# Nanobody design against a DUF6522 family protein

The site on this DUF6522 family protein from Roseobacteraceae mixes exposed strands, a helix and a short loop. A binder has to satisfy backbone hydrogen-bonding groups and cover hydrophobic side chains while accommodating nearby charges of both signs. All structures and outcomes here are computed predictions, and no binding has been measured.

Target sequence: MKLSLANGQVTVDGADLAPLLAMEPDGLRRKMRDGDVRILSETGEGDDAGRQRVTFWTKQWRVRLTCDAEGVVVKQSRARIGP

Starting nanobody (VHH, 121 residues): EVQLVESGGGLVQAGGSLRLSCAASGRTSSILIMGWFRQAPGKERTFVARISRSSGSTYYADSVKGRFTISRDNAKNTVYLQMNSLKPEDTAIYYCAALEASGGIIFKFYWGQGTQVTVSS

Modelled complex:
């Protein structure tokens, strides 16, 4: 899976993201439109220097993707945070 | 492409108020959500508030509920953050953010350059 990380912007394909959040692409689009998916992008420090971490939240899940400088996901985690 | 420009930051005493503005330009018709994040020195960027372009529904971080109000002017492609009862812990760079959906399922997230808010005791 690869993200685009240009000019402080993050581009993600909903077909790739939706399964990670346990939903269908159409469901993900509705949640995005309603503001029910939060995102944060952070630059890495220390051992992760030169990488970025992108976090997505829904009510149920937190998904974290660590990306190299080209946007290739090198680490992935998912944690349940709600019912 | 979408460009976001924040304004309205500054120095204010605790208990005071500020109003931030964020104007979006470029291909704004695909914007679904606009909102605000903030980053204190040496800390992670954290969520503050967001508003849906279509429904106008709002959502706030617990730390700002009751003190901050997000609003929009769709004709100007602008969102506002009214910040009341400011505290020193609100000191941060405030970033406007926007979510665009292009191609139906391609999601693009934008941040502005940020505006400094400093709350003195």
């Amino acid at each position: 899976m690869k993200l685009s990380l240009a000019n402080g912007q993050v581009t993600v394909d909903g077909a790739d993201l939706a399964p990670l959040l346990a939903m269908e692409p159409d469901g993900l689009r509705r949640k995005m439109r309603d503001g029910d998916v939060r995102i944060l992008s952070e630059t890495g420090e220390g051992d992760d220097a030169g990488r970025q971490r992108v976090t997505f939240w829904t009510k149920q899940w937190r998904v974290r993707l660590t990306c190299d400088a080209e946007g290739v996901v090198v680490k992935q985690s998912r944690a349940r945070i709600g019912p | 492409e979408v460009q976001l420009v924040e304004s309205g930051g500054g120095l204010v005493q605790a208990g005071g108020s500020l109003r931030l503005s964020c104007a979006a330009s470029g291909r704004t018709s695909s914007i679904l959500i606009m909102g605000w994040f903030r980053q204190a020195p040496g800390k992670e960027r954290t969520f503050v508030a967001r508003i849906s372009r279509s429904s106008g529904s709002t959502y706030y971080a617990d730390s700002v509920k009751g003190r901050f109000t997000i609003s929009r002017d769709n004709a100007k492609n602008t969102v506002y953050l009214q910040m009341n009862s400011l505290k020193p812990e609100d000191t941060a760079i405030y970033y406007c953010a926007a979510l665009e959906a292009s191609g139906g399922i391609i999601f693009k997230f934008y941040w502005g350059q940020g505006t400094q808010v400093t709350v003195s005791s």

Numbering is sequential along each chain and follows no antibody scheme. At the start, the binder's CDR3 pairs backbone to backbone with target Val10, Val12 and Gly14. CDR1 and CDR2 meet the target from Met32 to Asp36, and framework residues lie against its Arg38 to Glu42 strand. Each round mutates the best design so far and is compared with it.

Round 1. Introduce I33L/S57L and what you get is no real shift in predicted binding. In CDR1, Ile33 packs against target Gly35, while Leu33 rests on Arg33 instead. In CDR2, Ser57 only grazes target Asp34, and Leu57 finds no lasting partner. Binder Phe37 also loses touch with target Leu40. These contacts seem to offer little net gain, and the starting design stays.

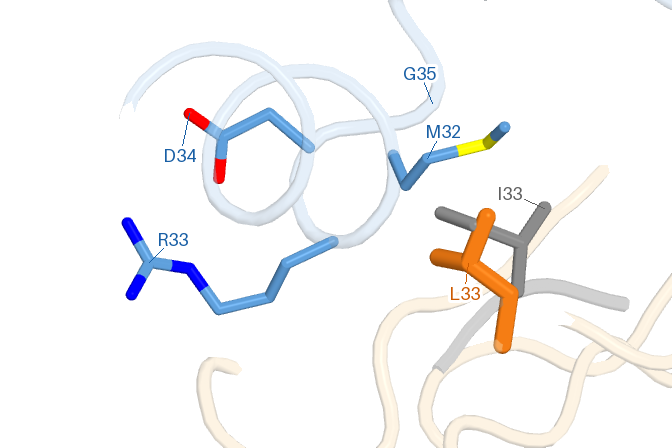
I33L beside target Met32, Arg33, Asp34 and Gly35, with the old side chain gray, the new one orange and target residues blue. The close-ups each come from a single predicted structure, whose polar contacts are dashed; some don't hold up in repeat predictions, and the text doesn't count them.

Round 2. Following A101H, the complex is predicted to be much less stable. Ala101 in CDR3 just brushes target Arg29, and the histidine variant cannot be placed reliably. A ring may be too bulky here, but that is an inference. Alanine stays.

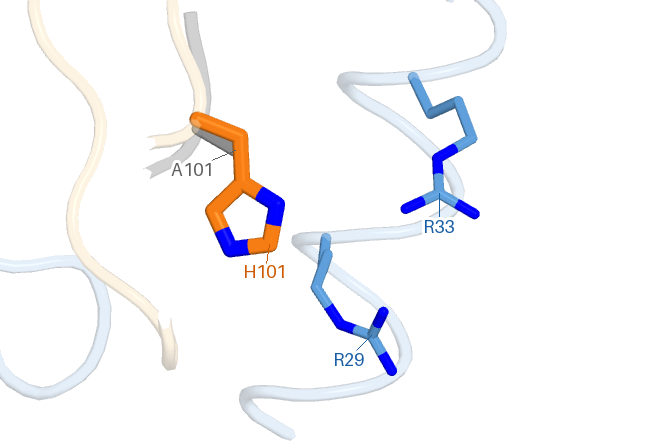
A101H with target Arg29 and Arg33.

Round 3. Put simply, F109Y is expected to make this binder stick less tightly. Phe109 in CDR3 pairs with the backbone of target Val10 and nestles against Val10, Met32 and Ile39. The variant gives no dependable model. The added hydroxyl may lengthen the ring more than this spot allows, and the mutation is dropped.

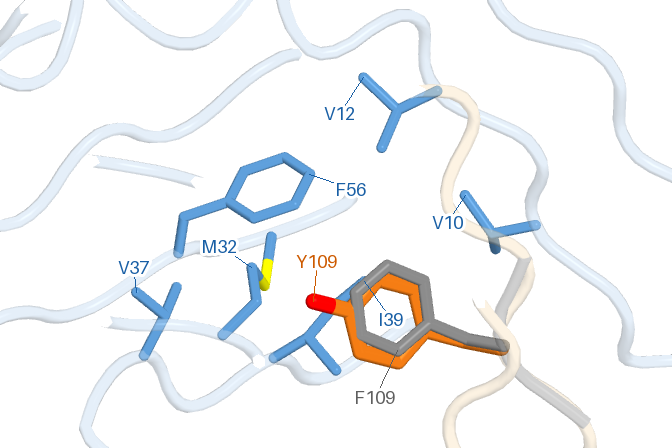
F109Y among target Val10, Val12, Met32, Val37, Ile39 and Phe56.

Round 4. The likely effect of Y110V is that binding gets weaker. Tyr110 in CDR3 lies against target Gln9, and with valine the binder's position is uncertain. A short, branched side chain probably covers glutamine less well than a flat ring, so tyrosine stays.

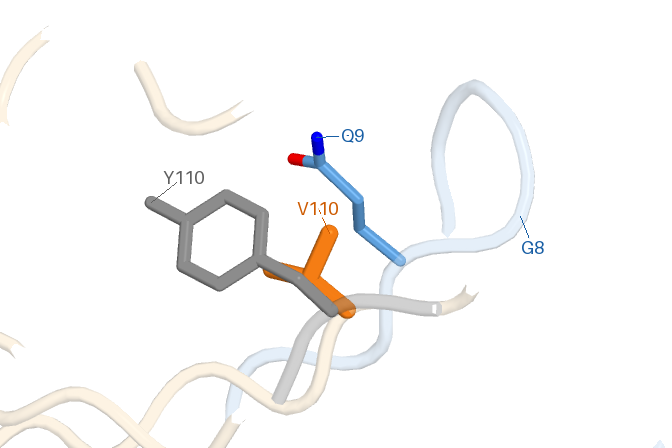
Y110V with target Gly8 and Gln9.

Round 5. Predicted binding after S57R/L99F deteriorates sharply. Ser57 in CDR2 has little contact to lose, whereas Leu99 in CDR3 presses on target Met32. The variant has no trustworthy arrangement to inspect. Phenylalanine might crowd the methionine, but the arginine could also be responsible. Neither is kept.

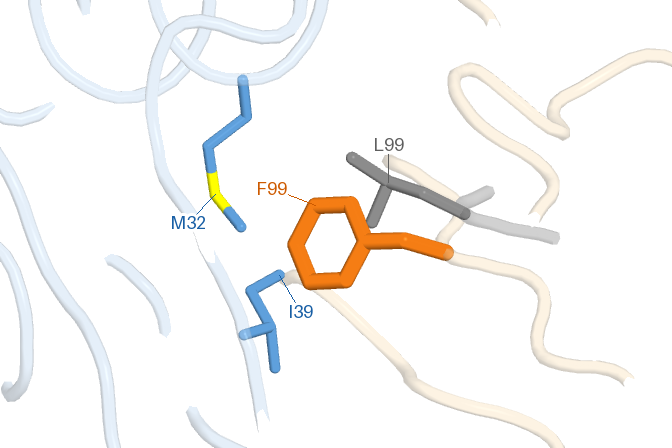
L99F with target Met32 and Ile39.

Round 6. With A101G, the binder is likely looser than the best design so far. The mutation removes the CDR3 methyl group near target Arg29 and leaves the binding geometry unresolved. Since histidine also scores poorly here, alanine may be small enough to fit while restraining the loop more than glycine. It stays.

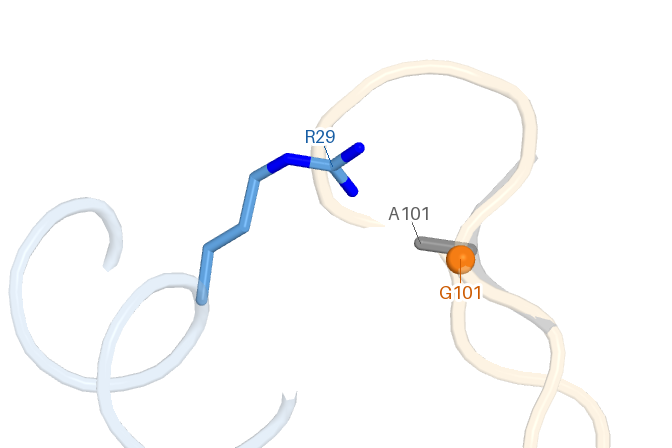
A101G with target Arg29.

Round 7. Introduce K108S and the model gives an improvement in binding. Lys108 in CDR3 merely leans on target Thr11, while Ser108 hydrogen-bonds to it. Binder Trp111 also trades packing on target Val10 for Leu40. A short hydroxyl side chain plausibly suits the threonine better than a long, flexible cation. This becomes the best design so far.

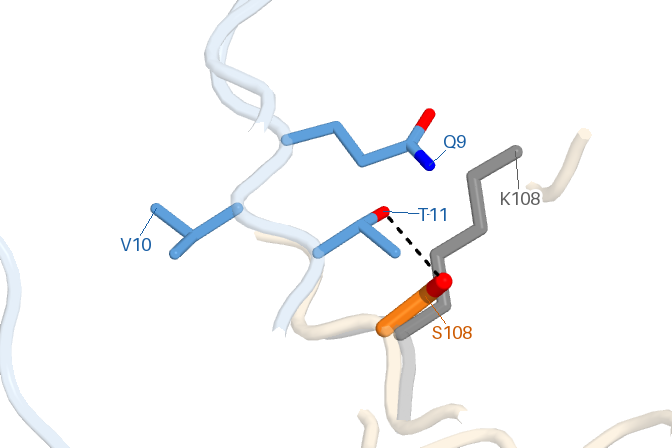
K108S with target Gln9, Val10 and Thr11.

Round 8. Following R50Y, the modelled complex is less stable. Arg50 in CDR2 hydrogen-bonds to the backbone of target Asp34 and Gly35, packs on Gly35 and forms a salt bridge with Asp36. Tyr50 only skims target Val37, Arg38 and Ile39. A neutral ring apparently cannot replace a guanidinium group that serves both carbonyls and a carboxylate, so arginine stays.

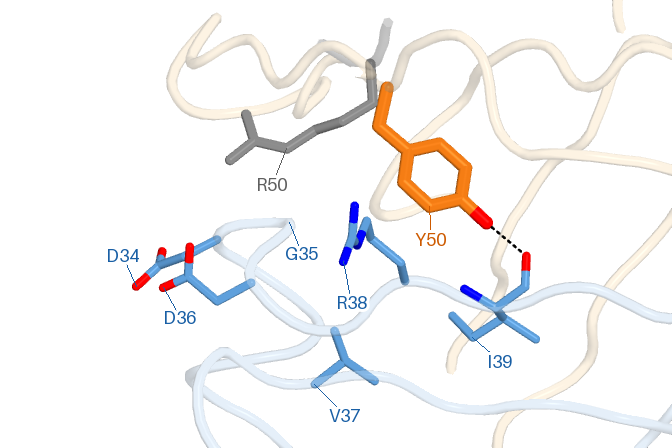
R50Y along the target stretch from Asp34 to Ile39.

Round 9. G104V/S108R is predicted to make this binder stick far less tightly. In CDR3, Val104 keeps glycine's backbone hydrogen bond to target Arg29, but Arg108 replaces the hydrogen bond to Thr11 with simple packing. Binder Arg50 loses its bond to the target Asp34 backbone, although binder Trp111 gains contacts with target Gly8, Val10 and Ser41. The result fits a preference for serine at 108, but valine could also strain the loop. Both are dropped.

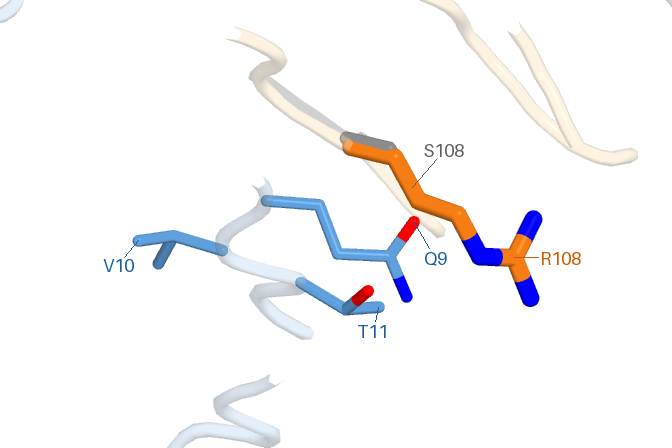
S108R with target Gln9, Val10 and Thr11.

Round 10. The likely effect of I105R is that binding gets neither stronger nor weaker. Ile105 in CDR3 packs against target Gly14, Ala15 and Arg29. Arg105 instead lies on target Asp13 and forms a salt bridge with it, and both residues pair with the Gly14 backbone. The new ion pair may only offset the lost packing, and isoleucine stays.

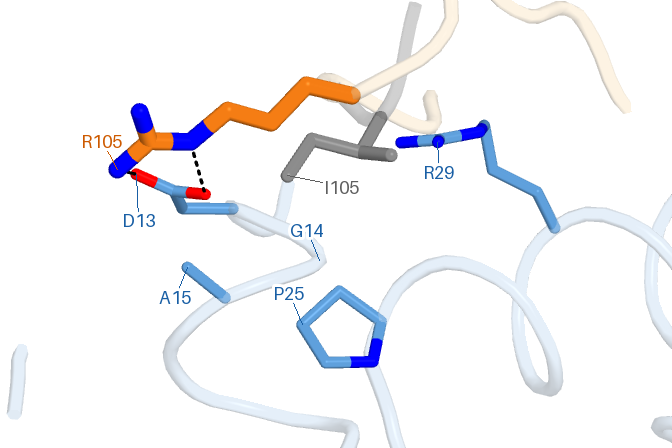
I105R with target Asp13, Gly14, Ala15, Pro25 and Arg29.

Round 11. Predicted binding after F107Y improves. This CDR3 residue keeps its backbone pairing with target Val12 and its packing on Gly14, Leu28 and Met32. It no longer packs on target Arg29, and binder Ile105 draws away from target Gly14 and Ala15. No new hydrogen bond appears, so the contacts do not explain the gain. F107Y joins K108S in the best design so far.

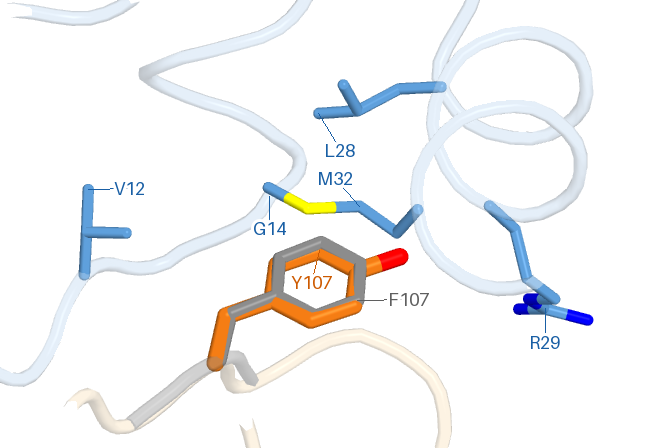
F107Y among target Val12, Gly14, Leu28, Arg29 and Met32.

Round 12. With Y107H, the binder is likely far looser than the best design so far. Tyr107 sits against target Gly14, Leu28 and Met32, whereas the histidine variant yields no reliable complex. A smaller, more polar ring probably covers this hydrophobic patch poorly. Tyrosine stays.

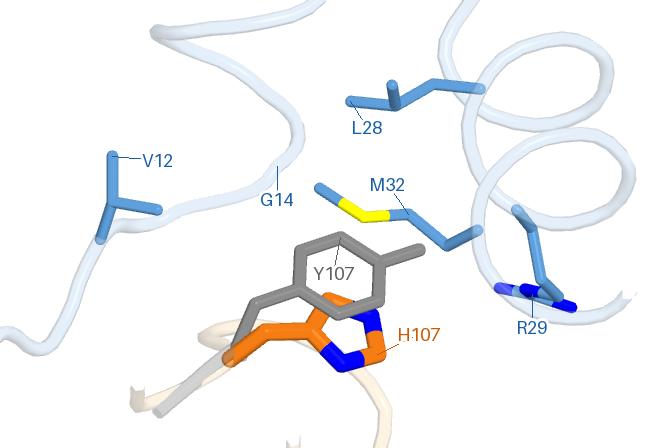
Y107H laid onto the earlier design's pose, with target Val12, Gly14, Leu28, Arg29 and Met32.

Round 13. Introduce Y107W and what you get is a steep decline in predicted binding. Again the model cannot settle on a placement. Tryptophan may be too wide for the space by target Leu28 and Met32, which suggests that binder position 107 suits a single six-membered ring. The mutation is dropped.

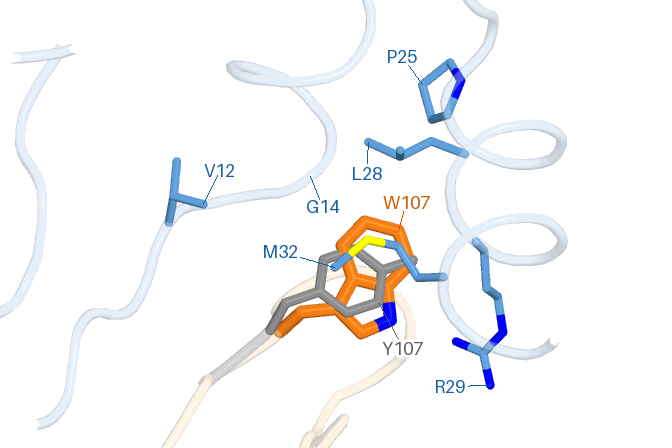
Y107W among target Val12, Gly14, Pro25, Leu28, Arg29 and Met32.

Round 14. Following S52E/L99P, the computed complex is much less stable. Beforehand, Ser52 in CDR2 lightly touches target Arg33 and Leu99 in CDR3 packs on Met32, but the variant's contacts cannot be read with confidence. Glutamate could be repelled by target Asp34 and Asp36, and proline could distort the base of CDR3. Their effects cannot be separated, and neither is kept.

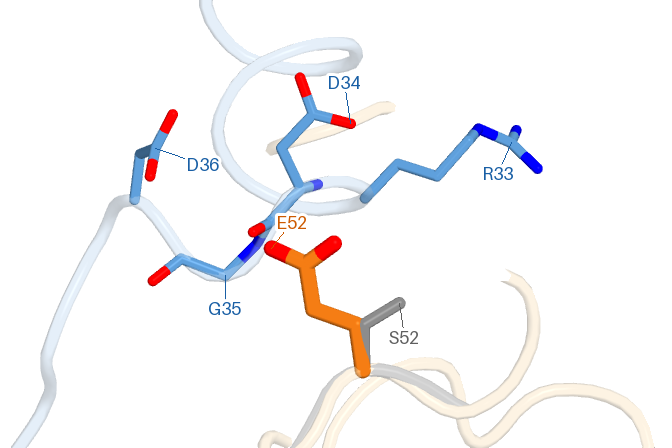
S52E laid onto the earlier design's pose, with target Arg33, Asp34, Gly35 and Asp36.

Round 15. Put simply, I105D/F109Q is expected to make this binder stick more tightly. In CDR3, Asp105 keeps the backbone pairing with target Gly14 and adds a salt bridge to Arg29. Gln109 gives up phenylalanine's packing on target Val10, Met32 and Phe56, but still pairs with Val10 and rests on Ile39. It also gains a hydrogen bond to the Ile39 backbone. Either new polar contact could account for the gain, and both mutations enter the best design so far.

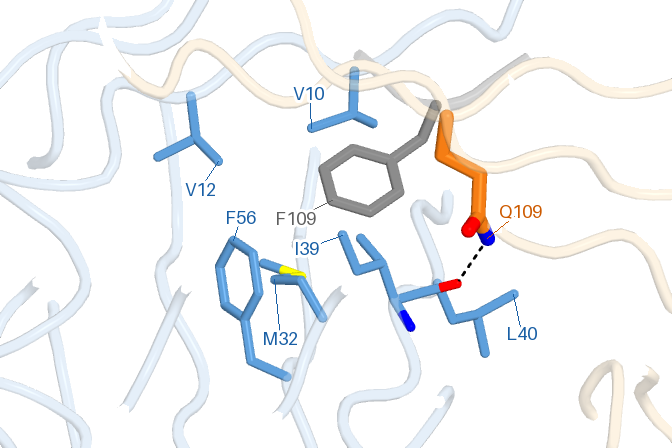
F109Q among target Val10, Val12, Met32, Ile39, Leu40 and Phe56.

Round 16. The likely effect of Q109Y is that binding gets weaker. Tyr109 reproduces glutamine's contacts with target Val10 and Ile39, including the hydrogen bond to the Ile39 backbone. Binder Trp111 still bonds to target Gly8, now through its own backbone. These contacts do not explain the decline, though it agrees with round 3 and could reflect tyrosine's length and rigidity. Glutamine stays.

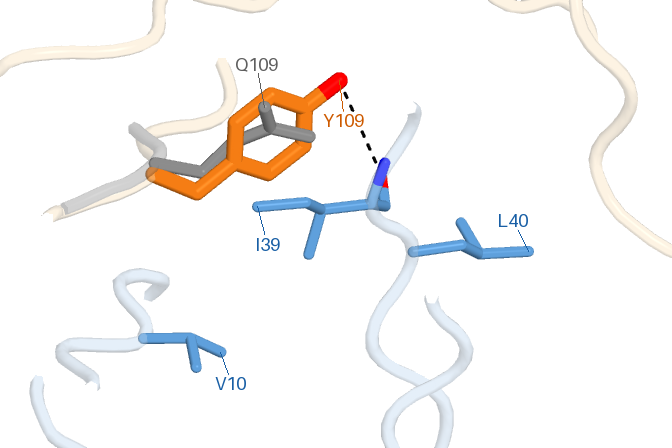
Q109Y with target Val10, Ile39 and Leu40.

Round 17. Predicted binding after S54I remains comparable. Serine and isoleucine at this CDR2 position both make only glancing contact with target Arg33. The position seems too peripheral for extra hydrophobic surface to help, and serine stays.

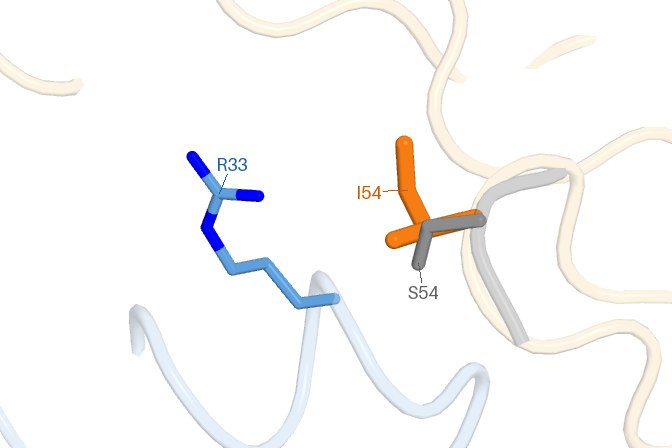
S54I with target Arg33.

Round 18. With L32Q/S52G, the binder is likely much looser than the best design so far. Leu32 in CDR1 packs against target Met32 and Arg33, while Gln32 keeps only Met32. In CDR2, the faint contact at position 52 shifts from target Arg33 to Asp34 and Gly35. Binder Ile33 picks up target Met32 and Val37, but binder Arg50 loses its bond to the target Asp34 backbone. Poorer hydrophobic cover or a floppier CDR2 could be responsible, and both mutations are dropped.

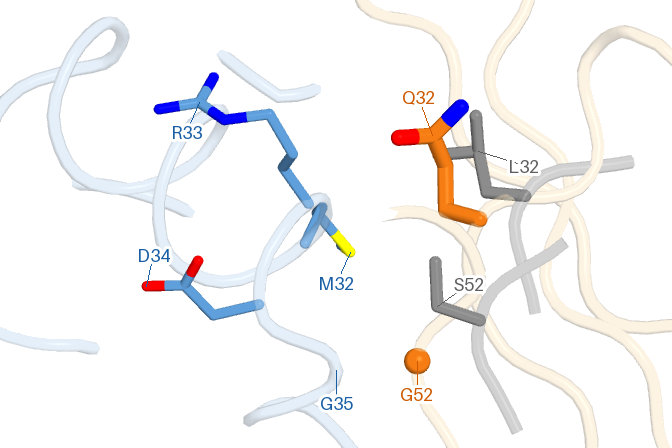
L32Q/S52G with target Met32, Arg33, Asp34 and Gly35.

Round 19. Introduce S29F/G103P and the model gives a large decline in binding. Neither position 29 in CDR1 nor position 103 in CDR3 holds a contact with the target, before or after. Yet binder Leu32 and Leu99 both come off target Met32, and binder Arg50 loses its bond to the target Asp34 backbone. One or both mutations probably act indirectly by reshaping the loops. Neither is kept.

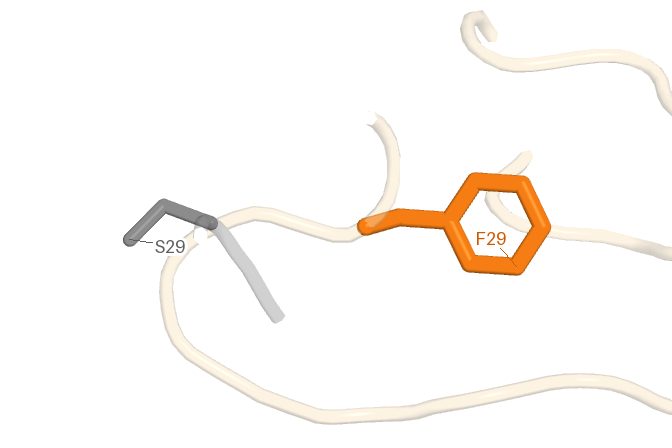
S29F, with the old binder laid onto the new pose and no target residue close enough to be drawn.

The best design overall comes from round 15 and carries I105D/F107Y/S108/Q109 in CDR3, made by the mutations I105D/F107Y/K108S/F109Q. It is predicted to bind far better than the start, and its interface is modelled with confidence.

Final sequence: EVQLVESGGGLVQAGGSLRLSCAASGRTSSILIMGWFRQAPGKERTFVARISRSSGSTYYADSVKGRFTISRDNAKNTVYLQMNSLKPEDTAIYYCAALEASGGDIYSQYWGQGTQVTVSS

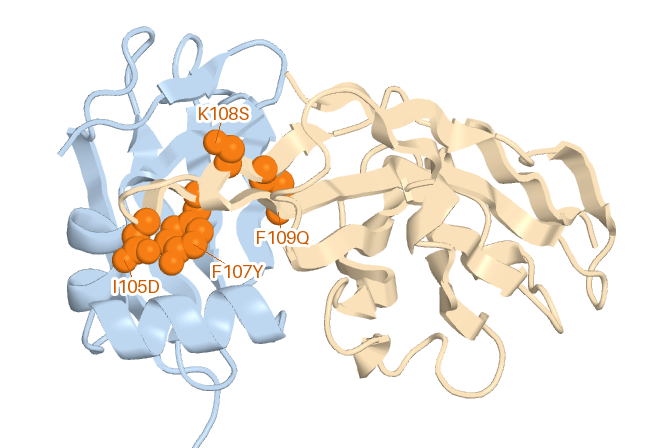
The whole final complex, with the target pale blue, the binder pale orange and the side chains that differ from the start shown as orange spheres.

The predictions favor a CDR3 whose backbone at positions 105, 107 and 109 pairs with target Gly14, Val12 and Val10. Position 107 suits a six-membered aromatic ring, preferably tyrosine, against target Leu28 and Met32. Position 108 suits a small hydrogen-bonding side chain facing target Thr11. Aspartate at 105 and glutamine at 109 are favored as a pair, reaching target Arg29 and the Ile39 backbone. The predictions also favor keeping binder Arg50 on the target's Asp34 to Asp36 turn, Tyr110 on target Gln9 and Ala101 in CDR3. Binder Leu32 and Leu99 appear worth keeping on target Met32, though neither is tested alone.

The predictions argue against histidine or tryptophan at 107, tyrosine at 50 or 109, valine at 110, and histidine or glycine at 101. Both variants that put proline in CDR3 fare much worse, each alongside another mutation, so changes to loop shape call for caution even away from the contact surface.